User: The target is the periplasmic divalent cation tolerance protein from Actinomycetes.

Target sequence: MTEVLTVSTATPTREAGLRLAESAIAAGLAAGGQVAGPVASAFWHNGEFGQGEEWVVSFKTTAARYSALEAHLIEHHEWNNPEVTAVPLARASASYVEWVERMTTEKVPHDG

Starting minibinder: SKLSEEEKEEMRIDAGLEPEESRARRQGMKDRKLEEDLAEIYEEIKKVKDEEIREEFFAKHEKIKNSNDLNPQLGAWMLRNLVKKYQ

Modelled complex:
């Protein structure tokens, strides 16, 4: 059974998120991507408390493509060492899984 | 095509490079953007009216410029957001 993952990162602007999603999908590393936001974010970094708005970028891909997608996202992200995380889909329809696998293992049409 | 012209160009360039060369090119782009962002943030800090707060922000700015932070872009983003609260 093909294992499908939801892979997530976050970007400081919507436009950066869209560019990252477009490049990953065009490279055949993910079947689809969504940019959601803005979301409020808070965290500690180097002893500083930070707050701001960021955009969640979410992808669907296969376990087989994860390492390549991860490397692409890290390389193409405007931050060094960005968040890249993944969770497996516990369940998905068979036709959806097939679609994800097809889009990440074949030369895909850019307009379809 | 749904791809921007920028994305098409980036894919073309990366396809012609070895993985290590592509990573180095991309790191250079990130470094240049960080320098630009920090310069912009510096000008924004100048506009903060409270002298004590302004000096605190300049100190944070200098720390980002001179640190070996693994993710200095996040530091810059955090500082910019903080400065906006005082403009």
């Amino acid at each position: 059974m093909t294992e499908v993952l939801t892979v997530s990162t976050a970007t400081p602007t919507r436009e950066a998120g869209l560019r990252l999603a477009e490049s990953a999908i065009a490279a055949g590393l993910a079947a689809g991507g969504q940019v959601a936001g803005p979301v409020a974010s808070a965290f500690w970094h180097n002893g500083e408390f930070g707050q701001g708005e960021e955009w969640v970028v979410s992808f669907k891909t296969t376990a087989a493509r994860y390492s390549a997608l991860e490397a692409h996202l890290i390389e193409h992200h405007e931050w060094n060492n960005p968040e890249v995380t993944a969770v497996p889909l516990a369940r998905a329809s068979a036709s959806y899984v097939e679609w994800v696998e097809r889009m990440t293992t074949e030369k895909v049409p850019h307009d379809g | 095509s749904k791809l921007s012209e920028e994305e098409k160009e980036e894919m073309r360039i990366d396809a012609g490079l070895e993985p290590e060369e592509s990573r180095a090119r991309r790191q250079g782009m990130k470094d240049r953007k960080l320098e630009e962002d920090l310069a912009e943030i510096y000008e924004e800090i100048k506009k903060v009216k409270d002298e004590e707060i302004r000096e605190e922000f300049f100190a944070k700015h200098e720390k980002i410029k001179n640190s070996n932070d693994l993710n200095p872009q996040l530091g810059a983003w955090m500082l910019r957001n903080l400065v906006k609260k005082y403009q």

Model: All structures and effects of sequence changes here are computed predictions rather than measurements.

User: Does the binder mutant R26H gain or lose affinity relative to the starting design?

Model: It gains a great deal of predicted affinity and becomes the current lead. In helix 2, arginine lies against target E75 and H76 and hydrogen-bonds to H76. Histidine keeps both neighbours but bonds to E75, and binder D14 no longer sits near that like-charged residue. The compact ring probably fits here better than a long, flexible chain.

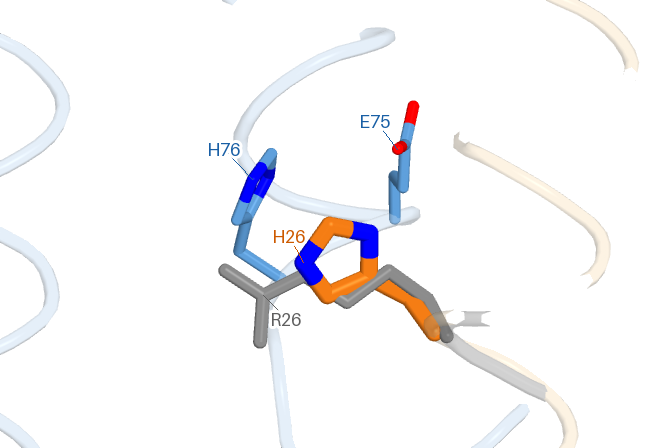
R26H beside target E75 and H76, with the old side chain gray, the new one orange and target residues blue. Dashes in these pictures mark polar contacts in a single prediction; the text goes by what most predictions agree on, which may be fewer bonds.

User: What do L3F, R23N, K63Y and L74F together do to the strength of the complex?

Model: They are predicted to weaken it severely, so the current lead stays. In the lead, binder L3 meets target E22, R23 meets target E75, K63 grazes target N46 and E48, and L74 rests against target F43, H45 and W79. The mutant cannot be placed reliably, so no single substitution can be blamed.

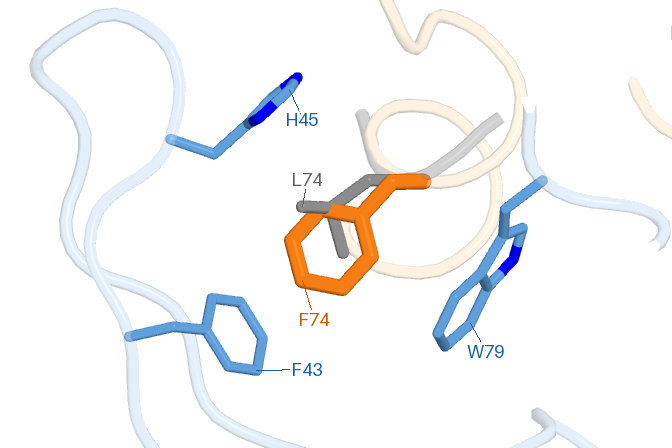
L74F with target F43, H45 and W79.

User: Does W77F leave binding unchanged?

Model: No, predicted binding goes up, and W77F is carried forward. The helix 4 tryptophan sits among target P12, F43, Q51, G52, E53 and W79. Phenylalanine keeps most of these, exchanging Q51 for E54, while binder K85 gains a hydrogen bond to target Q51. The smaller ring may settle more easily into this partly aromatic pocket.

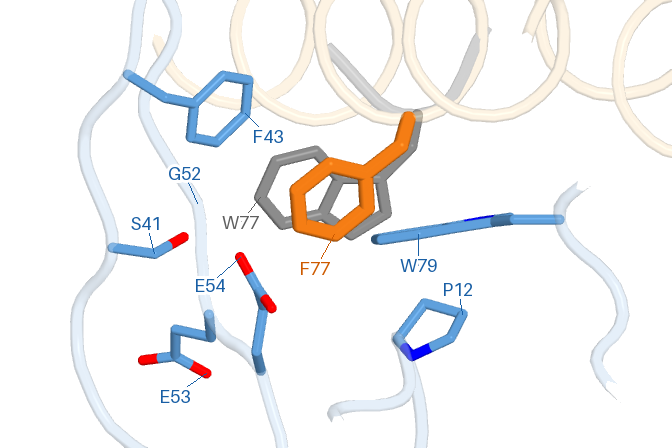
W77F among target P12, F43, G52, E53, E54 and W79.

User: Tell me whether K2F affects how the binder binds the target.

Model: It doesn't appear to in the prediction, and the current lead is retained. Lysine, in the binder's N-terminal loop, only brushes target E22. Phenylalanine reaches target L18 and R19, and its backbone bonds to E22. However, binder L3 and M11 lose target A26, so the gains and losses may cancel.

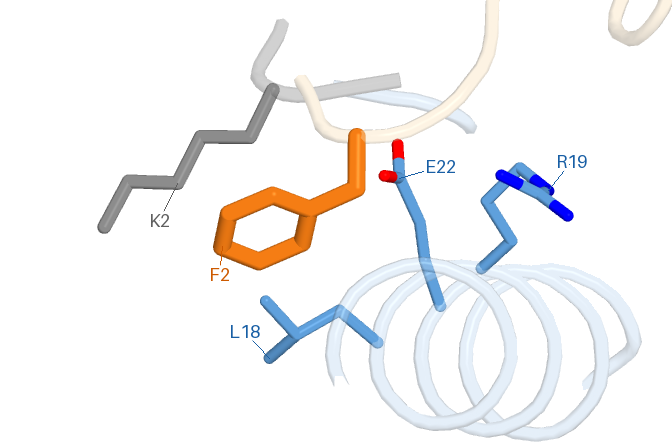
K2F near target L18, R19 and E22, with the old binder laid onto the new pose.

User: Explain briefly how M11V, H26Q, L70T and L74V change binding.

Model: They sharply erode modelled binding and are dropped. In helix 1, V11 loses methionine's contact with target A26. Binder Q26 stays against target E75 and H76 but without histidine's hydrogen bonds. In the loop, T70 keeps a backbone bond to target N80 but loses target N81, while binder V74 keeps leucine's partners. Any of these changes could contribute.

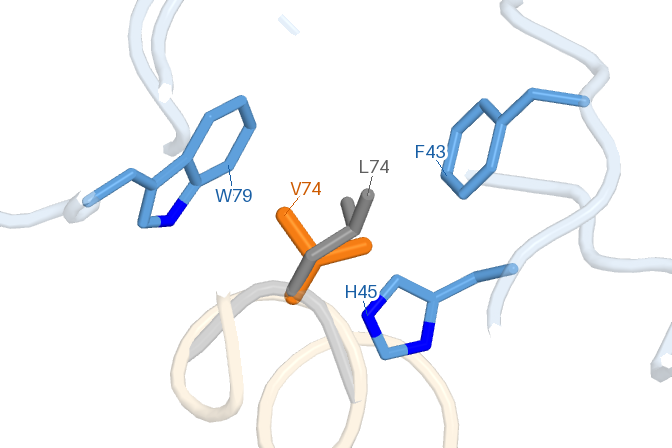
L74V with target F43, H45 and W79.

User: Is F77Y expected to increase affinity for the target?

Model: No, a decrease is expected, so F77 stays. Tyrosine still meets target P12, F43 and W79 and adds a hydrogen bond to the E53 backbone, but gives up close packing with G52, E53 and E54. Accommodating the hydroxyl may cost more than its bond returns.

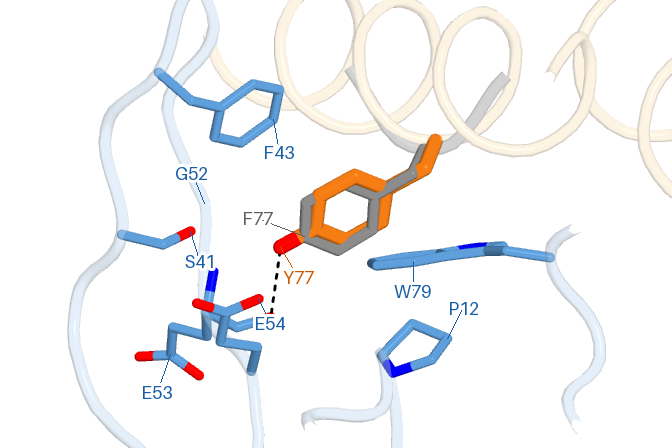
F77Y among target P12, F43, G52, E53, E54 and W79.

User: Does N71A lose or gain affinity relative to the current lead?

Model: It loses predicted affinity and is set aside. This asparagine, in the loop before helix 4, hydrogen-bonds to the backbone of target N80 and N81. Alanine touches target N80 and bonds to target H45 through its own backbone, but its methyl group cannot replace the amide's bonds, which likely explains the decline.

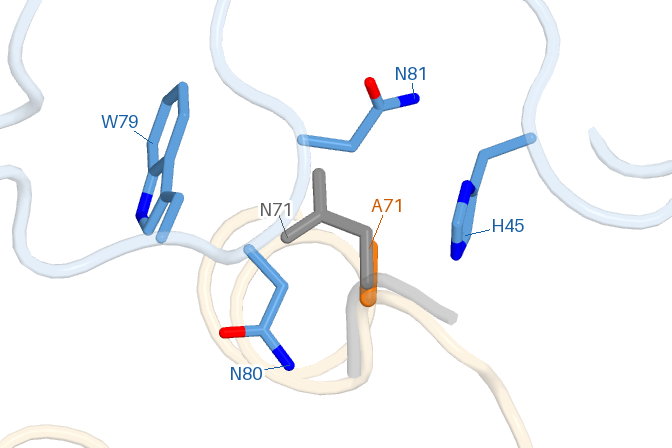
N71A near target H45, W79, N80 and N81.

User: What does S22R do to the strength of the complex?

Model: Nothing notable is predicted, so serine stays. In helix 2, its hydrogen bond to target E75 gives way to arginine's salt bridge and packing, while binder H26 loses its bond to that glutamate. This looks like an exchange of one polar interaction for another.

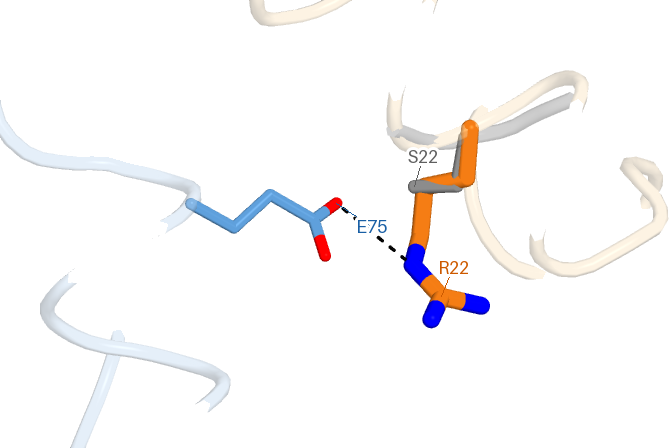
S22R beside target E75.

User: Do K2F, E7Q, E18T and L74A together leave binding unchanged?

Model: No, computed binding goes up, and this mutant becomes the current lead. In helix 1, Q7 replaces a like-charge approach to target E22 with a hydrogen bond. Binder F2 lies against target E22 and A26, loop position 18 has no stable contact before or after, and A74 retains target F43, H45 and W79. Relief of repulsion is plausible, especially as K2F alone changes little, but E7Q is not isolated.

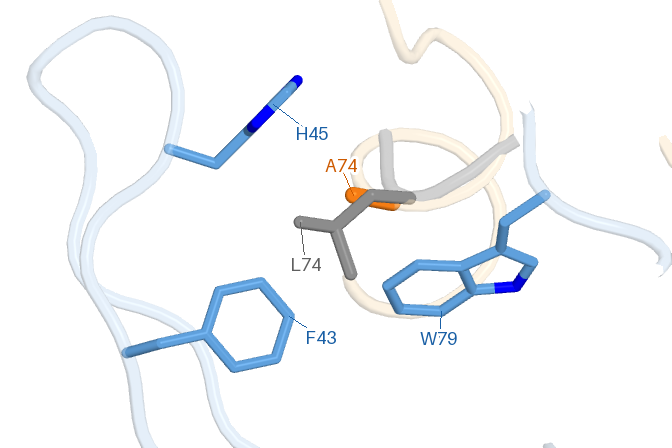
L74A with target F43, H45 and W79.

User: Tell me whether F2R, L3Y, K30E and F77I affect binding.

Model: They seem to: predicted binding weakens drastically, and none is kept. No dependable bound arrangement emerges. In the current lead, F2 and L3 cover target E22 and A26, F77 fills its pocket, and K30 in helix 2 bonds to the backbone of target I74 and W79. Glutamate cannot donate those bonds and might be repelled by target E75 and E78, though its share of the loss is unknown.

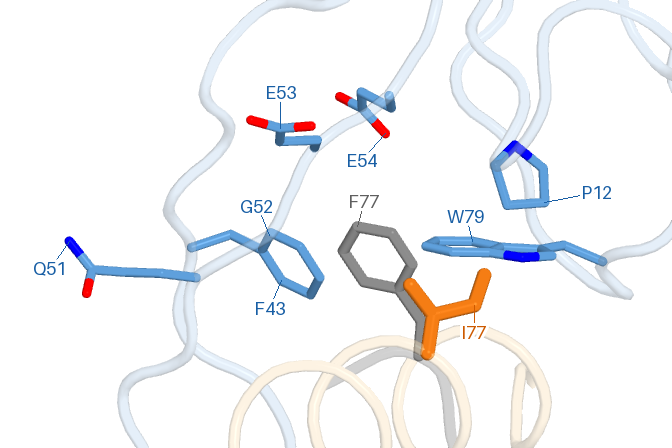
F77I among target P12, F43, G52, E53 and W79, with the mutant laid onto the earlier design's pose.

User: How does A74F change binding?

Model: It leaves predicted binding as is, and alanine stays. Both side chains reach from helix 4 to target F43, H45 and W79. This position seems to accept very different nonpolar sizes without rewarding extra bulk.

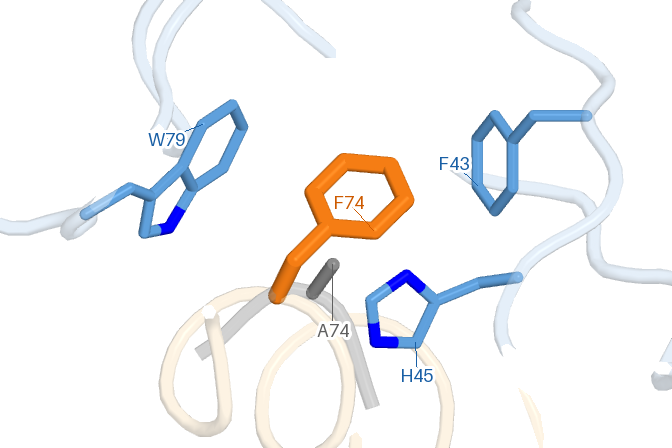
A74F with target F43, H45 and W79.

User: Is E10D expected to increase affinity?

Model: Yes, an increase is expected, and D10 joins the current lead. Glutamate in helix 1 has no lasting target contact, and aspartate only skims target H76. Elsewhere, binder Q7 gains a bond to the backbone of target R19, and binder K8 leaves target D111. These small shifts do not clearly explain the gain.

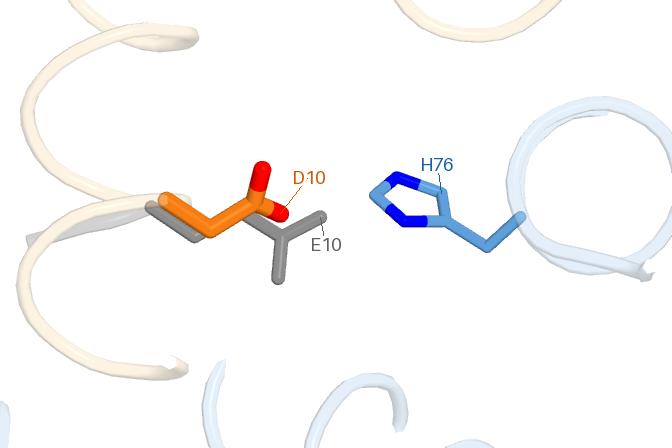
E10D near target H76.

User: Does the mutant with K8N, K63H, D69I and M78F gain or lose affinity?

Model: It loses affinity in the prediction, so the current lead stands. Binder positions 8 and 63 give up only marginal contacts, and F78 in helix 4 keeps methionine's partners, target F43, H45, E48 and G50. Isoleucine removes the hydrogen bonds from loop residue D69 to target H45 and N46, a plausible cause that cannot be separated from the others.

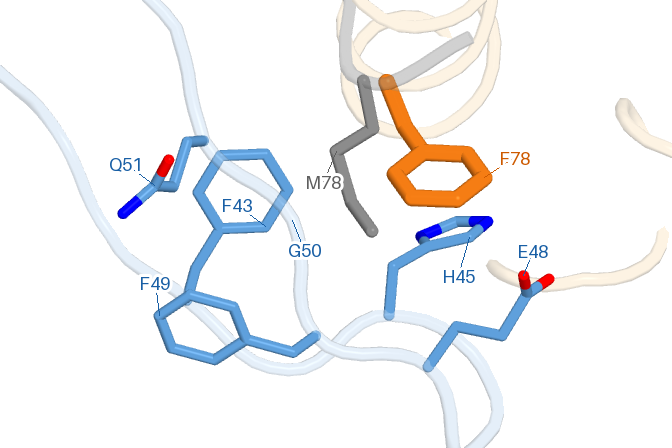
M78F against target F43, H45, E48 and G50.

User: What does Q73M do to the strength of the complex?

Model: It weakens the modelled complex and is not kept. Glutamine in helix 4 hydrogen-bonds to the backbone of target E78 and N80 and to the N80 side chain. Methionine rests against target W79 and N80 without those bonds. As the two are similar in size, the amide is probably what matters.

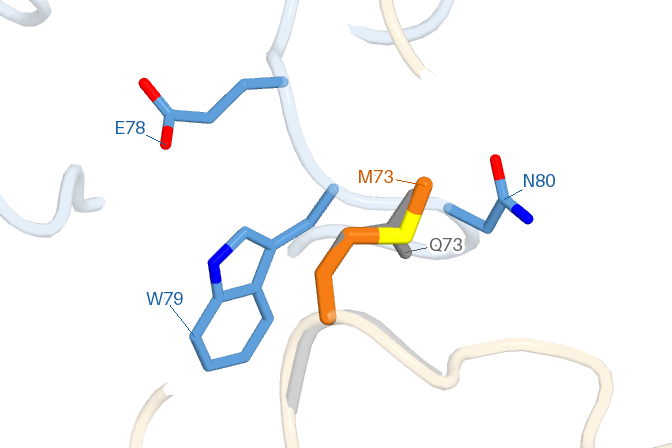
Q73M beside target E78, W79 and N80.

User: Do Q7R, D10H, D69G and M78F leave binding unchanged?

Model: No, predicted binding falls steeply, and the current lead remains. Binder R7 lies along target E22, S23 and A26 but lacks glutamine's hydrogen bonds, and H10 loses the faint contact with target H76. Binder G69 loses the bonds to target H45 and N46, and F78 no longer reaches target E48. Polar losses at separate sites may add up.

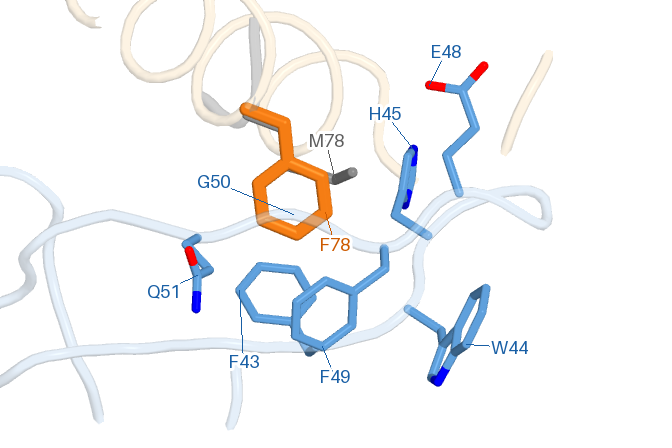
M78F with target F43, H45, E48 and G50.

User: Tell me whether M11Y, K30T, D69Y and Q73N affect binding.

Model: They seem to: computed binding weakens greatly, and all are discarded. In the current lead, M11 touches target A26, while K30, D69 and Q73 hydrogen-bond around target W79 and H45. Disturbing these together could undo the interface, but the mutant's placement is too uncertain to describe new contacts.

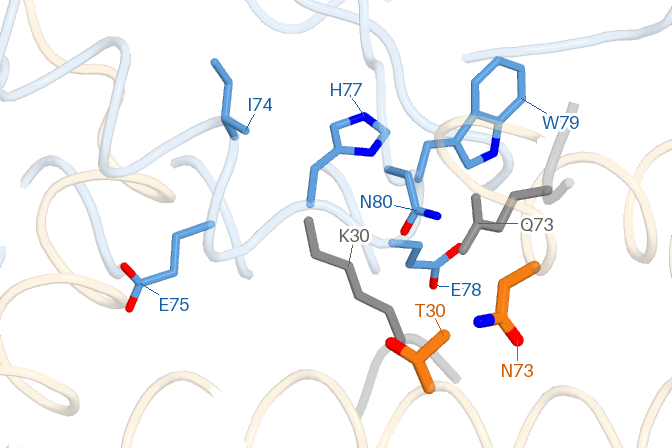
K30T and Q73N near target I74, E78, W79 and N80, with the mutant laid onto the earlier design's pose.

User: Explain briefly how H26S changes binding.

Model: It erodes predicted binding, so histidine stays. The ring lies against both target E75 and H76, whereas serine hydrogen-bonds to E75 but loses H76. Together with the arginine result, this suggests that the ring's fit across both residues matters more than a bond to E75.

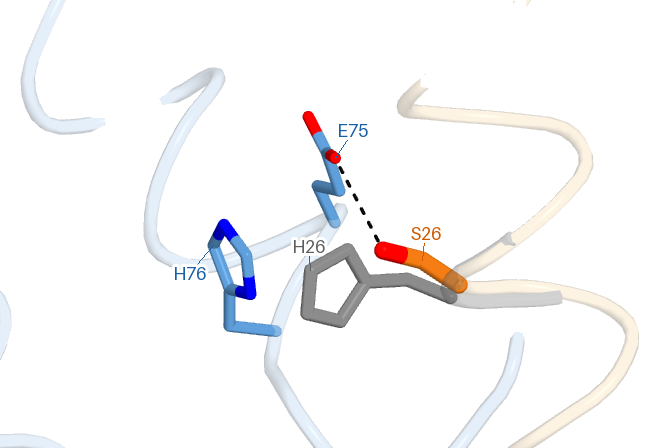
H26S beside target E75 and H76.

User: Is F77V expected to increase affinity?

Model: No, a large decrease is expected, and F77 is retained. Phenylalanine contacts target P12, F43, G52, E53 and W79, while valine scarcely reaches W79. Binder A74 also loses target F43 and W79. Valine is nonpolar but apparently too short to fill the pocket.

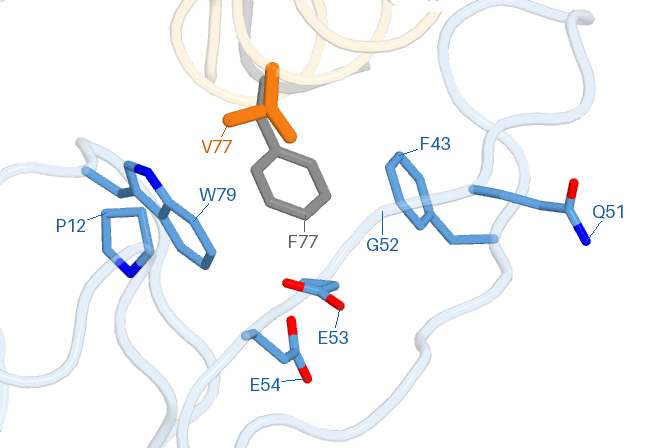
F77V among target P12, F43, G52, E53 and W79.

User: Does the mutant with K33R, K60R, Q73Y and A74F lose or gain affinity?

Model: It loses a great deal of predicted affinity and is not adopted. Where lysine only grazes target E78, binder R33 forms a salt bridge, but also approaches the like charge of target R19. Binder R60 preserves the salt bridge to target E48, and F74 keeps alanine's partners. Binder Y73 leans on target W79 and N80 without glutamine's hydrogen bonds. That echoes Q73M and makes Q73Y a likely contributor, though it is not tested alone.

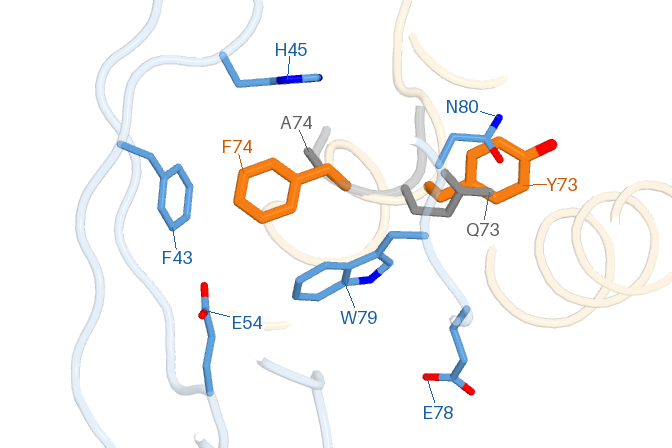
Q73Y and A74F with target F43, H45, E78, W79 and N80.

User: Which design ranks highest overall?

Model: The one carrying K2F, E7Q, E10D, E18T, R26H, L74A and W77F, which is predicted to bind far better than the start.

Its sequence: SFLSEEQKEDMRIDAGLTPEESRARHQGMKDRKLEEDLAEIYEEIKKVKDEEIREEFFAKHEKIKNSNDLNPQAGAFMLRNLVKKYQ

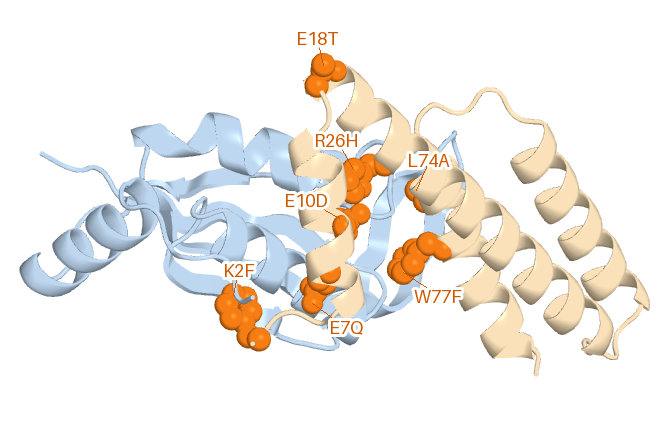
The whole final complex, with the target pale blue, the binder pale orange and side chains that differ from the start as orange spheres.

User: What does this target want from a binder?

Model: The predictions favor well-fitted rings supported by hydrogen bonds to the target's backbone. At binder position 77, phenylalanine suits the pocket lined by target P12, F43 and W79 better than tryptophan, tyrosine or especially valine. At binder position 26, histidine suits target E75 and H76 better than arginine or serine. The amides of binder N71 and Q73 are favored for bonding to the target loop from E78 to N81.

With less certainty, because the evidence comes from combined substitutions, the predictions favor binder K30 for the backbone of target I74 and W79, binder D69 for target H45 and N46, and a neutral Q7 beside target E22. Binder M78 covers target F43 and H45, though its own contribution is unresolved, and binder D10 is preferred without a clear structural reason. Binder position 74 accepts a small or large nonpolar side chain.

They disfavor underfilling the pocket at binder position 77 and trading the hydrogen-bonding amides for nonpolar side chains. An added contact, even a salt bridge, may bring no predicted gain when it displaces another.